# Recognition of antitoxin StbD by an antibody Fv

A phenylalanine in a loop of the antitoxin StbD offers its aromatic ring to an approaching antibody. The site around it includes charged side chains and a helix bearing both hydrophobic and polar groups.

Target sequence: MANSFTARRQASLDQAERTGRANYHVAVSSRRTSSGTVPTLKVTRLSDERVIYPFQGHADMPFFENAQAAEDYAQAYGLQLVDGDIAVPE

Starting Fv: VH: QVQLVQSGAEVKKPGSSVKVSCKASGYTFTIGHVHWVRQAPGQGLEWIGVIDLLNDQTAYNQKFKGRATITADKSTSTAYMELSSLRSEDTAVYYCARQPVVTRRNPDSSLVWGQGTLVTVSS VL: QIQLTQSPSSLSASVGDRVTITCSASSSVKYIYWYQQKPGKAPKAWIYKTSNLASGVPSRFSGSGSGTDYTLTISSLQPEDFATYYCQQSEGYLTTFGGGTKVEIK

Co-folded model of the target and the binder:
Amino acid sequence: MANSFTARRQASLDQAERTGRANYHVAVSSRRTSSGTVPTLKVTRLSDERVIYPFQGHADMPFFENAQAAEDYAQAYGLQLVDGDIAVPE
Amino acid sequence: QVQLVQSGAEVKKPGSSVKVSCKASGYTFTIGHVHWVRQAPGQGLEWIGVIDLLNDQTAYNQKFKGRATITADKSTSTAYMELSSLRSEDTAVYYCARQPVVTRRNPDSSLVWGQGTLVTVSS
Amino acid sequence: QIQLTQSPSSLSASVGDRVTITCSASSSVKYIYWYQQKPGKAPKAWIYKTSNLASGVPSRFSGSGSGTDYTLTISSLQPEDFATYYCQQSEGYLTTFGGGTKVEIK
Repeated sequence: MANSFTARRQASLDQAERTGRANYHVAVSSRRTSSGTVPTLKVTRLSDERVIYPFQGHADMPFFENAQAAEDYAQAYGLQLVDGDIAVPE
Repeated sequence: QVQLVQSGAEVKKPGSSVKVSCKASGYTFTIGHVHWVRQAPGQGLEWIGVIDLLNDQTAYNQKFKGRATITADKSTSTAYMELSSLRSEDTAVYYCARQPVVTRRNPDSSLVWGQGTLVTVSS
Repeated sequence: QIQLTQSPSSLSASVGDRVTITCSASSSVKYIYWYQQKPGKAPKAWIYKTSNLASGVPSRFSGSGSGTDYTLTISSLQPEDFATYYCQQSEGYLTTFGGGTKVEIK
């Protein structure tokens, strides 16, 4: 019921704070092209507003068959960047 | 800083199978590709295949299709390559390798290699 | 599947010589990577994205090329440059290596 949603939300917030992920915003989307659907991603460190992604020289994003696949990839990629920055901040 | 640590050397008989493990450290085992490459004594690098960590899709060098099986266990950050029906010509050092996550601090997208696993198939 | 052909397969040169190794692709590729391998060791990143030196690589090394034709150049060969050099490409999932160029010092 409604109380299980609240408890799960609180556990998720607690984990984000314990891992340091709460200091980051991961914005994902996708864009249709003639070659397929390409993920879009922006990762921002909130404490100092530093843009972790994109940056000059970043990896090219692969193409996907649909928006959901592209956004799933961007989300996973963004979280890897966040965890890397937590370990060794820019 | 990603490190790939492979399982130890193995001595196998012809007709048997070998399963080599490749354990990653760091926070990079959620997406990307893990490649397997071998090198017979005195020979060049030979690509075996790849696994996409996000969706577990694999692709193989045609030479090894049917004998090689590449898998990953995300809960242990470990990739595996199993080669069946071993022959003496399968004697080689087997490497895992992966492209690191490119960042502003670490822009090098070259493969990072494990230390290699010697597999000896003695007739 | 893109094939990479390295030339020469081996060479001997004197300390101080300019050495050029070529890597030709069977069809156009975006980037070529180069690895140095010494006996008994895993390959080591040397040049990434065609022309960028990996960390710790001496400035006497350079990479260039586009399309199907790529080179690794050592402007003044040193004794520690004895190794085998491999080119590599990755279009999509598939990875291909050149056959290697063994560099020996006279």

All structures and binding effects described here are computed, and none has been measured. Numbering runs sequentially along each chain, without an antibody scheme. Antibody residues are marked heavy or light, and all others belong to StbD.

At the start, heavy Val102 and heavy Arg104 in CDR-H3 meet that phenylalanine, Phe55. CDR-H1 and CDR-H2 lie against the helix, while light Lys30 pairs with Asp60.

## 1. Heavy Arg104Met

Heavy Arg104 rests against Phe55, forms a salt bridge with Glu90 and hydrogen-bonds to the Val51 backbone, although it sits near the like charge of Arg50. With methionine, predicted binding is far weaker.

No reliable bound arrangement emerges. Methionine is long and flexible but lacks the charge and hydrogen-bond donors of arginine, whose value probably outweighs any repulsion from Arg50.

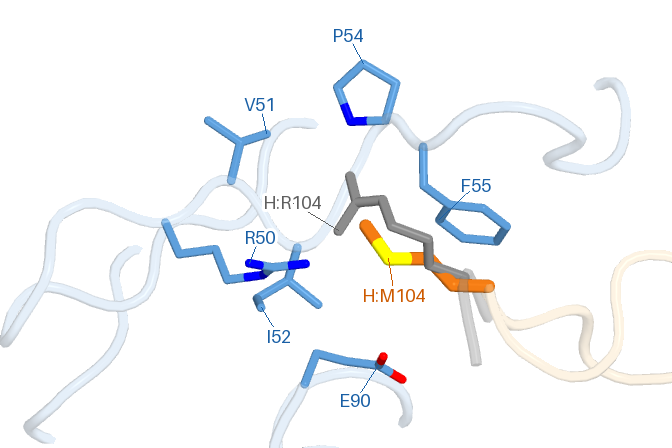
Heavy Arg104Met, with the old side chain gray, the new one orange, and target residues including Arg50, Val51, Phe55 and Glu90 blue. These views use one predicted model apiece and draw its polar contacts as dashes; the text goes by what most predictions agree on, which may be fewer bonds.

## 2. Heavy Thr28Val/light Lys30Leu

Heavy Thr28 in CDR-H1 has no lasting contact with StbD, whereas light Lys30 in CDR-L1 forms the salt bridge to Asp60. The variant ranks lower than the working design.

The model cannot place this Fv with confidence. Removal of the charge pair is a plausible cause, though the mutations are not tested separately.

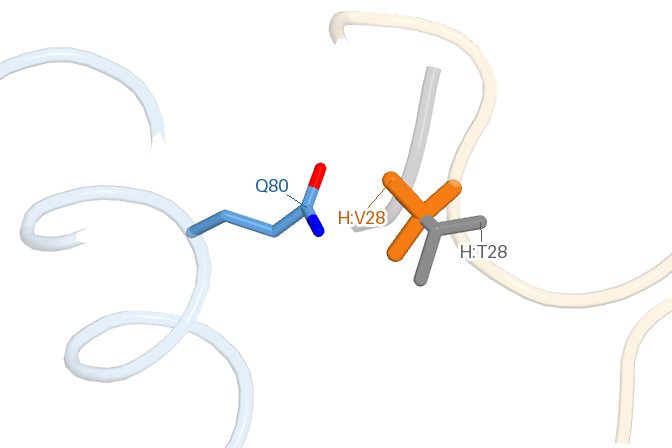
Heavy Thr28Val, shown with target Gln80.

## 3. Heavy Arg104Tyr

Tyrosine replaces the arginine that spans Val51, Phe55 and Glu90. The result is a large predicted loss.

The geometry of the complex is uncertain. A phenol could in principle stack on Phe55 and donate a hydrogen bond, but it offers Glu90 no opposite charge.

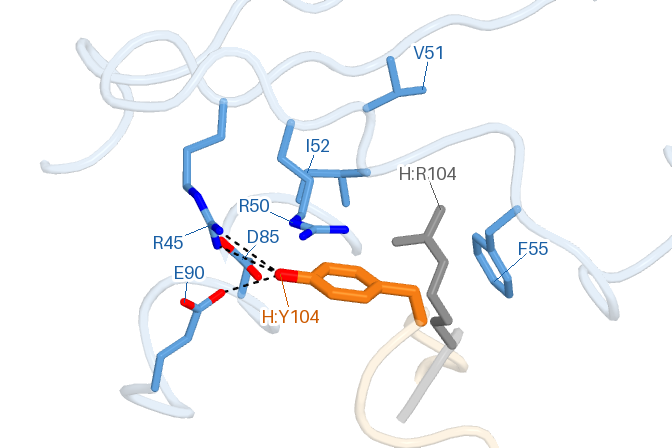
Heavy Arg104Tyr amid target Arg50, Val51, Phe55 and Glu90.

## 4. Heavy Tyr27Thr/Arg105Pro

Heavy Tyr27 in CDR-H1 makes no persistent contact, and heavy Arg105 in CDR-H3 only grazes Val88, Pro89 and Glu90. Predicted affinity is about the same, and the mutations are not kept.

Neither new residue engages StbD steadily, but the Fv shifts. Heavy Ile31 reaches Leu81, heavy Gln99 meets Ala59, and light Tyr48 meets Gln56. Heavy Arg104 releases Val51 and Phe55, and light Lys30 loses its salt bridge. These changes may roughly cancel.

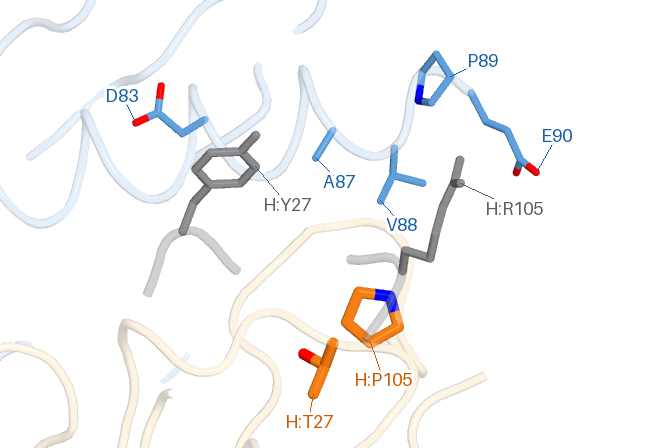
Heavy Tyr27Thr/Arg105Pro, shown with target Val88, Pro89 and Glu90.

## 5. Heavy Ile31Val

Heavy Ile31 in CDR-H1 leans on Gln80 of the helix, and valine shortens it by one carbon. The variant ranks level with the working design, which stays unchanged.

Valine touches both Tyr77 and Gln80, suggesting that either branched side chain fits here.

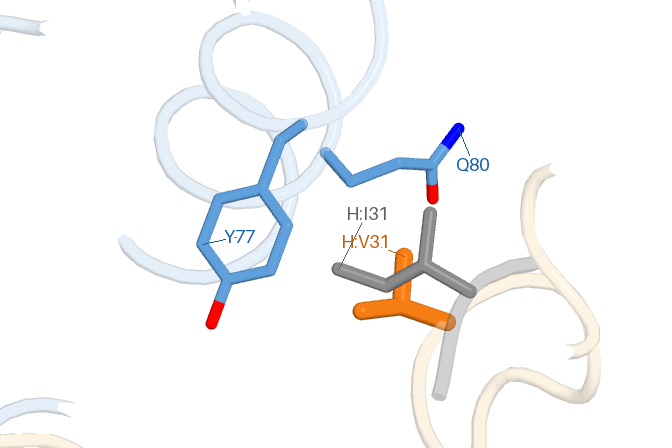
Heavy Ile31Val beside target Tyr77 and Gln80, with the old binder superimposed on the new pose.

## 6. Heavy Thr103Leu

Heavy Thr103 in CDR-H3 makes only glancing contact with Phe55. Leucine in its place is disfavored by the calculation.

The larger side chain merely brushes Phe55 and Leu81, while heavy Arg105 gains contact with Glu90. These contacts do not explain the loss, although leucine may be adding hydrophobic surface that stays unburied.

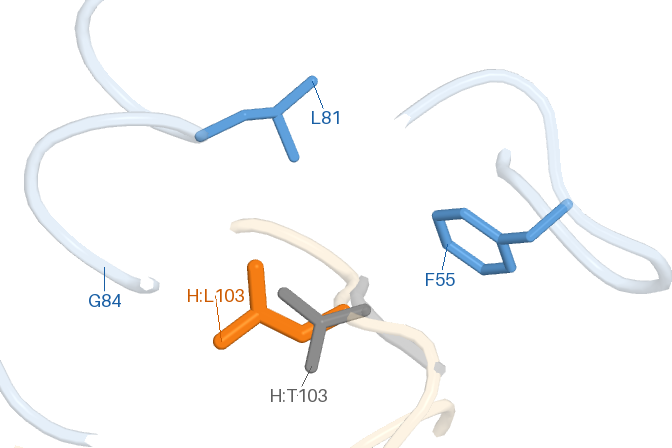
Heavy Thr103Leu with target Phe55, Leu81 and Gly84.

## 7. Heavy Arg104Trp

An indole ring takes the place of the arginine lying against Phe55 and bonded to Val51 and Glu90. Predicted affinity is much lower.

No dependable complex is found. As with tyrosine, aromatic surface appears to be a poor substitute for arginine's polar interactions.

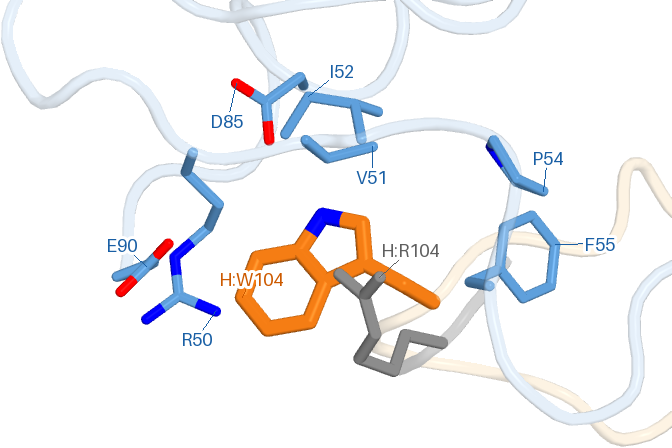
Heavy Arg104Trp near target Val51, Pro54, Phe55 and Glu90.

## 8. Heavy Arg104Asp

This mutation shortens the side chain that pairs with Glu90 and reverses its charge beside Arg50. The variant ranks far lower.

Its binding mode is unresolved. Aspartate might complement Arg50, but it would tend to repel Glu90 and cannot donate a hydrogen bond to Val51.

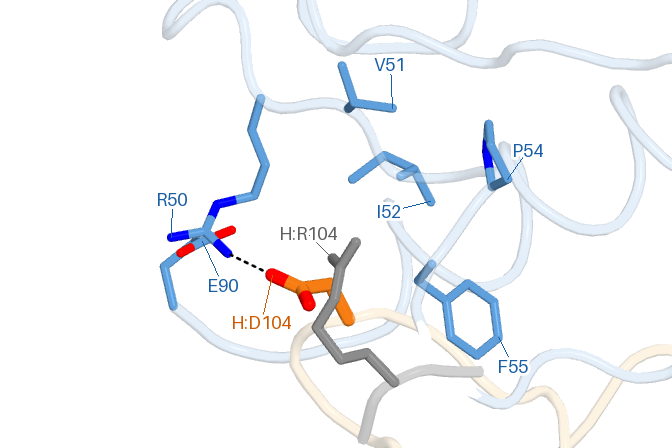
Heavy Arg104Asp with target Arg50, Val51, Phe55 and Glu90.

## 9. Heavy Leu54Val

Heavy Leu54 in CDR-H2 covers Tyr73 and Ala76 on the helix. Valine leaves predicted binding essentially unchanged and is not carried forward.

It keeps those partners and adds Asp72. Elsewhere, heavy His33 meets Pro62, heavy Asn55 meets Ala69, and heavy Val102 meets Ala59. The added contacts bring no evident benefit, perhaps because they only compensate for the smaller side chain.

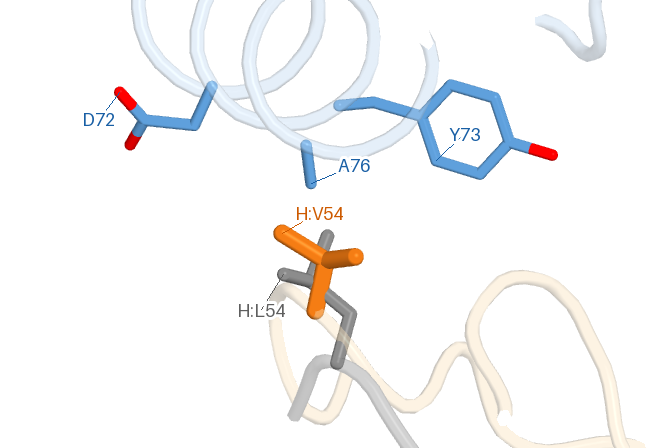
Heavy Leu54Val against target Asp72, Tyr73 and Ala76.

## 10. Heavy His33Phe/Val101Leu

Heavy His33 in CDR-H1 has no stable partner, and heavy Val101 in CDR-H3 scarcely reaches Tyr77 and Leu81. Predicted binding is stronger, and this variant becomes the working design.

Heavy Phe33 settles against Pro62 and Tyr73, and heavy Leu101 against Gln80 and Leu81. Heavy Val102 gains Ala59 and light Lys49 hydrogen-bonds to the His58 backbone, while heavy Thr30 loses its hydrogen bond to Gln80. Fuller hydrophobic packing is the likely reason, but neither mutation can be credited alone.

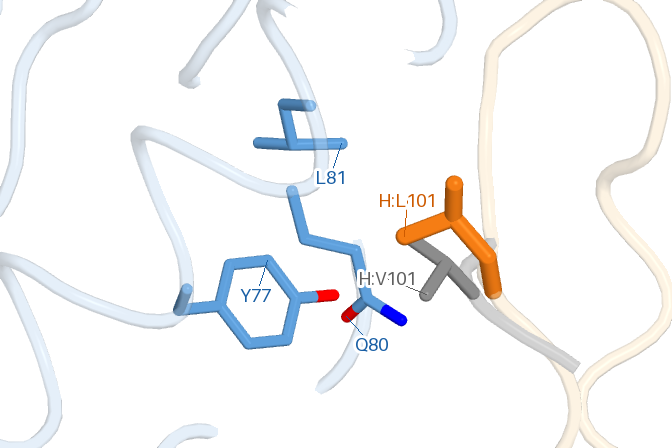
Heavy Val101Leu beside target Tyr77, Gln80 and Leu81.

## 11. Heavy Gln57Arg

Heavy Gln57 in CDR-H2 makes no sustained contact with the target. Arginine brings a predicted gain and joins the working design.

It lies along Phe64 and forms a salt bridge with Glu65, so its length and charge probably extend the interface. Heavy Asp52 now contacts and hydrogen-bonds to Tyr73, and heavy Thr30 regains its bond to Gln80. In exchange, heavy Ile31 loses contact with Tyr73 and Ala76, and heavy Phe33 with Pro62.

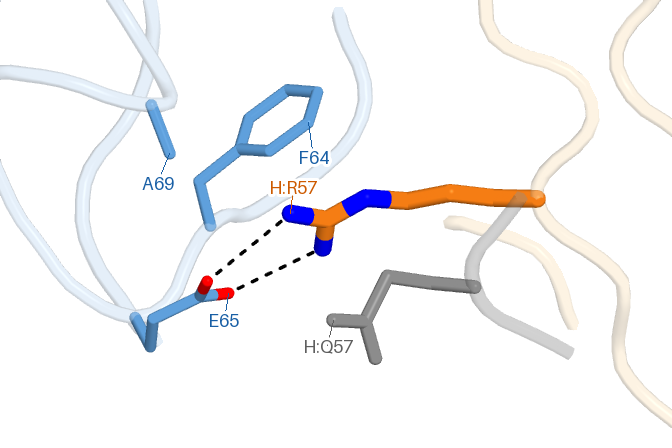
Heavy Gln57Arg with target Phe64, Glu65 and Ala69.

## 12. Heavy Thr30Asn

Heavy Thr30 in CDR-H1 hydrogen-bonds to Gln80, and the mutation exchanges its hydroxyl for an amide. Asparagine is favored by the calculation and is retained.

The bond to Gln80 persists and no new partner appears, so the contacts leave the gain unexplained. The amide may offer better bonding geometry.

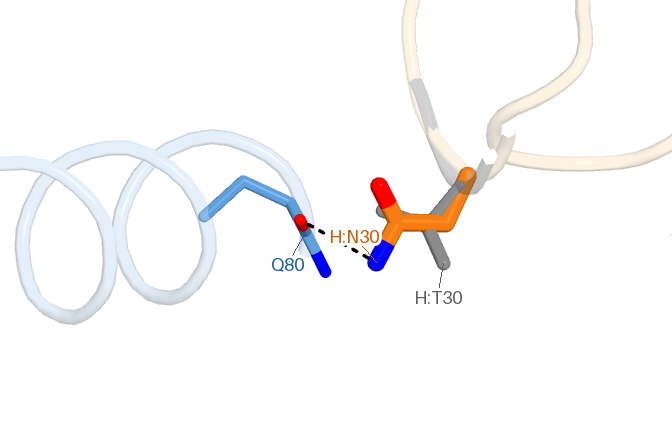
Heavy Thr30Asn next to target Gln80.

## 13. Heavy Asn30Thr/Gln99Asp

Heavy Asn30, bonded to Gln80, reverts to threonine, while heavy Gln99 in CDR-H3, which skims Ala59, becomes acidic. Predicted affinity is far lower, and the working design stands.

Neither new residue holds a steady contact. Heavy Asp52 lets go of Tyr73 and heavy Leu54 of Tyr77, although heavy Ile31 recovers Tyr73 and Ala76, and heavy Phe33 recovers Pro62. The reversion undoes the preceding gain, and the size of the loss suggests that aspartate adds a cost, possibly by bringing negative charge toward the loop that carries Asp60.

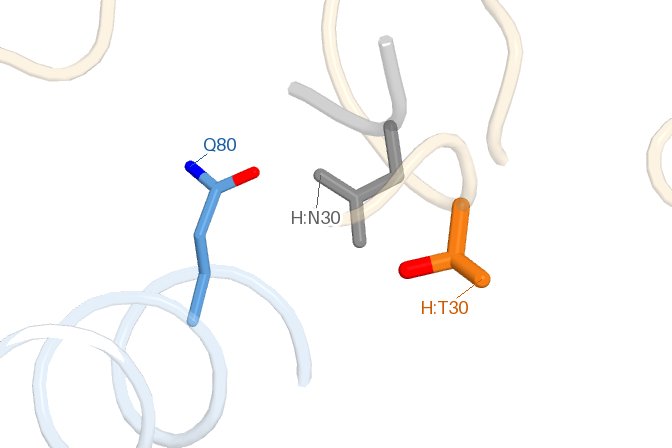
Heavy Asn30Thr, shown with target Gln80.

## 14. Heavy Arg104Gly

Glycine removes the side chain that engages Val51, Phe55 and Glu90. Predicted binding is weaker, so arginine stays.

Heavy Gly104 has only marginal contact with Phe55 and Glu90, while light Tyr31 gains Asp60 and light Lys49 gains Gly57. The missing arginine interactions again seem responsible. The loss is milder than with the other replacements, but the working design has changed, so glycine is not necessarily better tolerated.

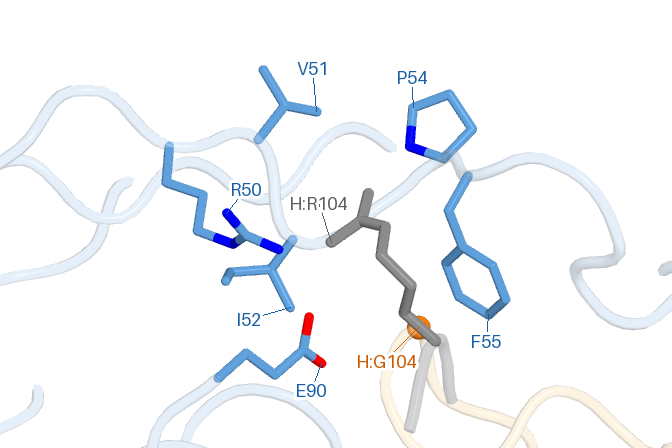
Heavy Arg104Gly with target Arg50, Val51, Phe55 and Glu90.

## 15. Heavy Asn55Phe/Pro107Ser

Heavy Asn55 in CDR-H2 sits against Tyr73, and heavy Pro107 in CDR-H3 lightly touches Gly57. The pair of mutations is strongly disfavored by the calculation and is dropped.

No trustworthy pose is available to explain why. The new phenylalanine may crowd the helix, or serine may loosen a loop that proline restrains.

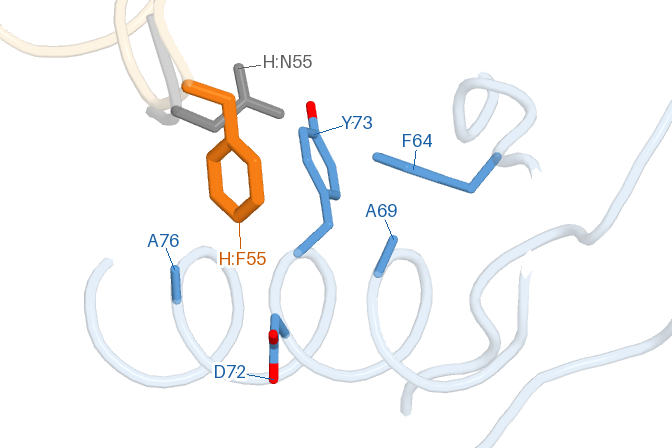
Heavy Asn55Phe near target Phe64, Ala69, Asp72 and Tyr73.

## What the predictions favor at this site

The best design overall is variant 12, which carries heavy Thr30Asn/His33Phe/Gln57Arg/Val101Leu. Its predicted binding is far stronger than that of the starting Fv.

Final Fv: VH: QVQLVQSGAEVKKPGSSVKVSCKASGYTFNIGFVHWVRQAPGQGLEWIGVIDLLNDRTAYNQKFKGRATITADKSTSTAYMELSSLRSEDTAVYYCARQPLVTRRNPDSSLVWGQGTLVTVSS VL: QIQLTQSPSSLSASVGDRVTITCSASSSVKYIYWYQQKPGKAPKAWIYKTSNLASGVPSRFSGSGSGTDYTLTISSLQPEDFATYYCQQSEGYLTTFGGGTKVEIK

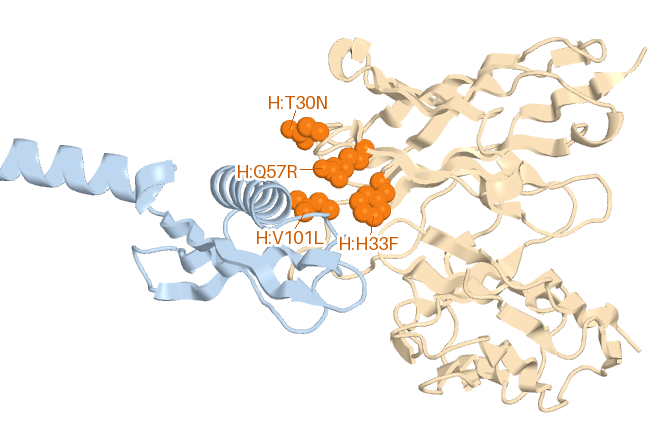
The whole final complex, with StbD pale blue, the Fv pale orange and the side chains that differ from the start as orange spheres.

The predictions favor long, positively charged side chains facing the acidic residues of StbD's loops. Heavy Arg104 pairs with Glu90 while lying on Phe55, and heavy Arg57 repeats the pattern with Glu65 and Phe64. Light Lys30 pairs with Asp60, though the evidence for its importance comes from a double mutation.

Along the helix, they favor hydrophobic coverage of Tyr73, Ala76, Tyr77 and Leu81. Heavy Phe33 and heavy Leu101 are preferred as a pair, and heavy positions 31 and 54 each accept valine as well as their original aliphatic residues. Hydrogen bonds accompany this packing, with heavy Asp52 meeting Tyr73 and asparagine preferred over threonine at heavy position 30, opposite Gln80.

The clearest change to avoid is replacing heavy Arg104, where methionine, aromatic residues, aspartate and glycine all lower predicted affinity. Leucine at heavy position 103 is also disfavored. Aspartate at heavy 99, phenylalanine at heavy 55 and serine at heavy 107 warrant caution, although each is seen only alongside another mutation.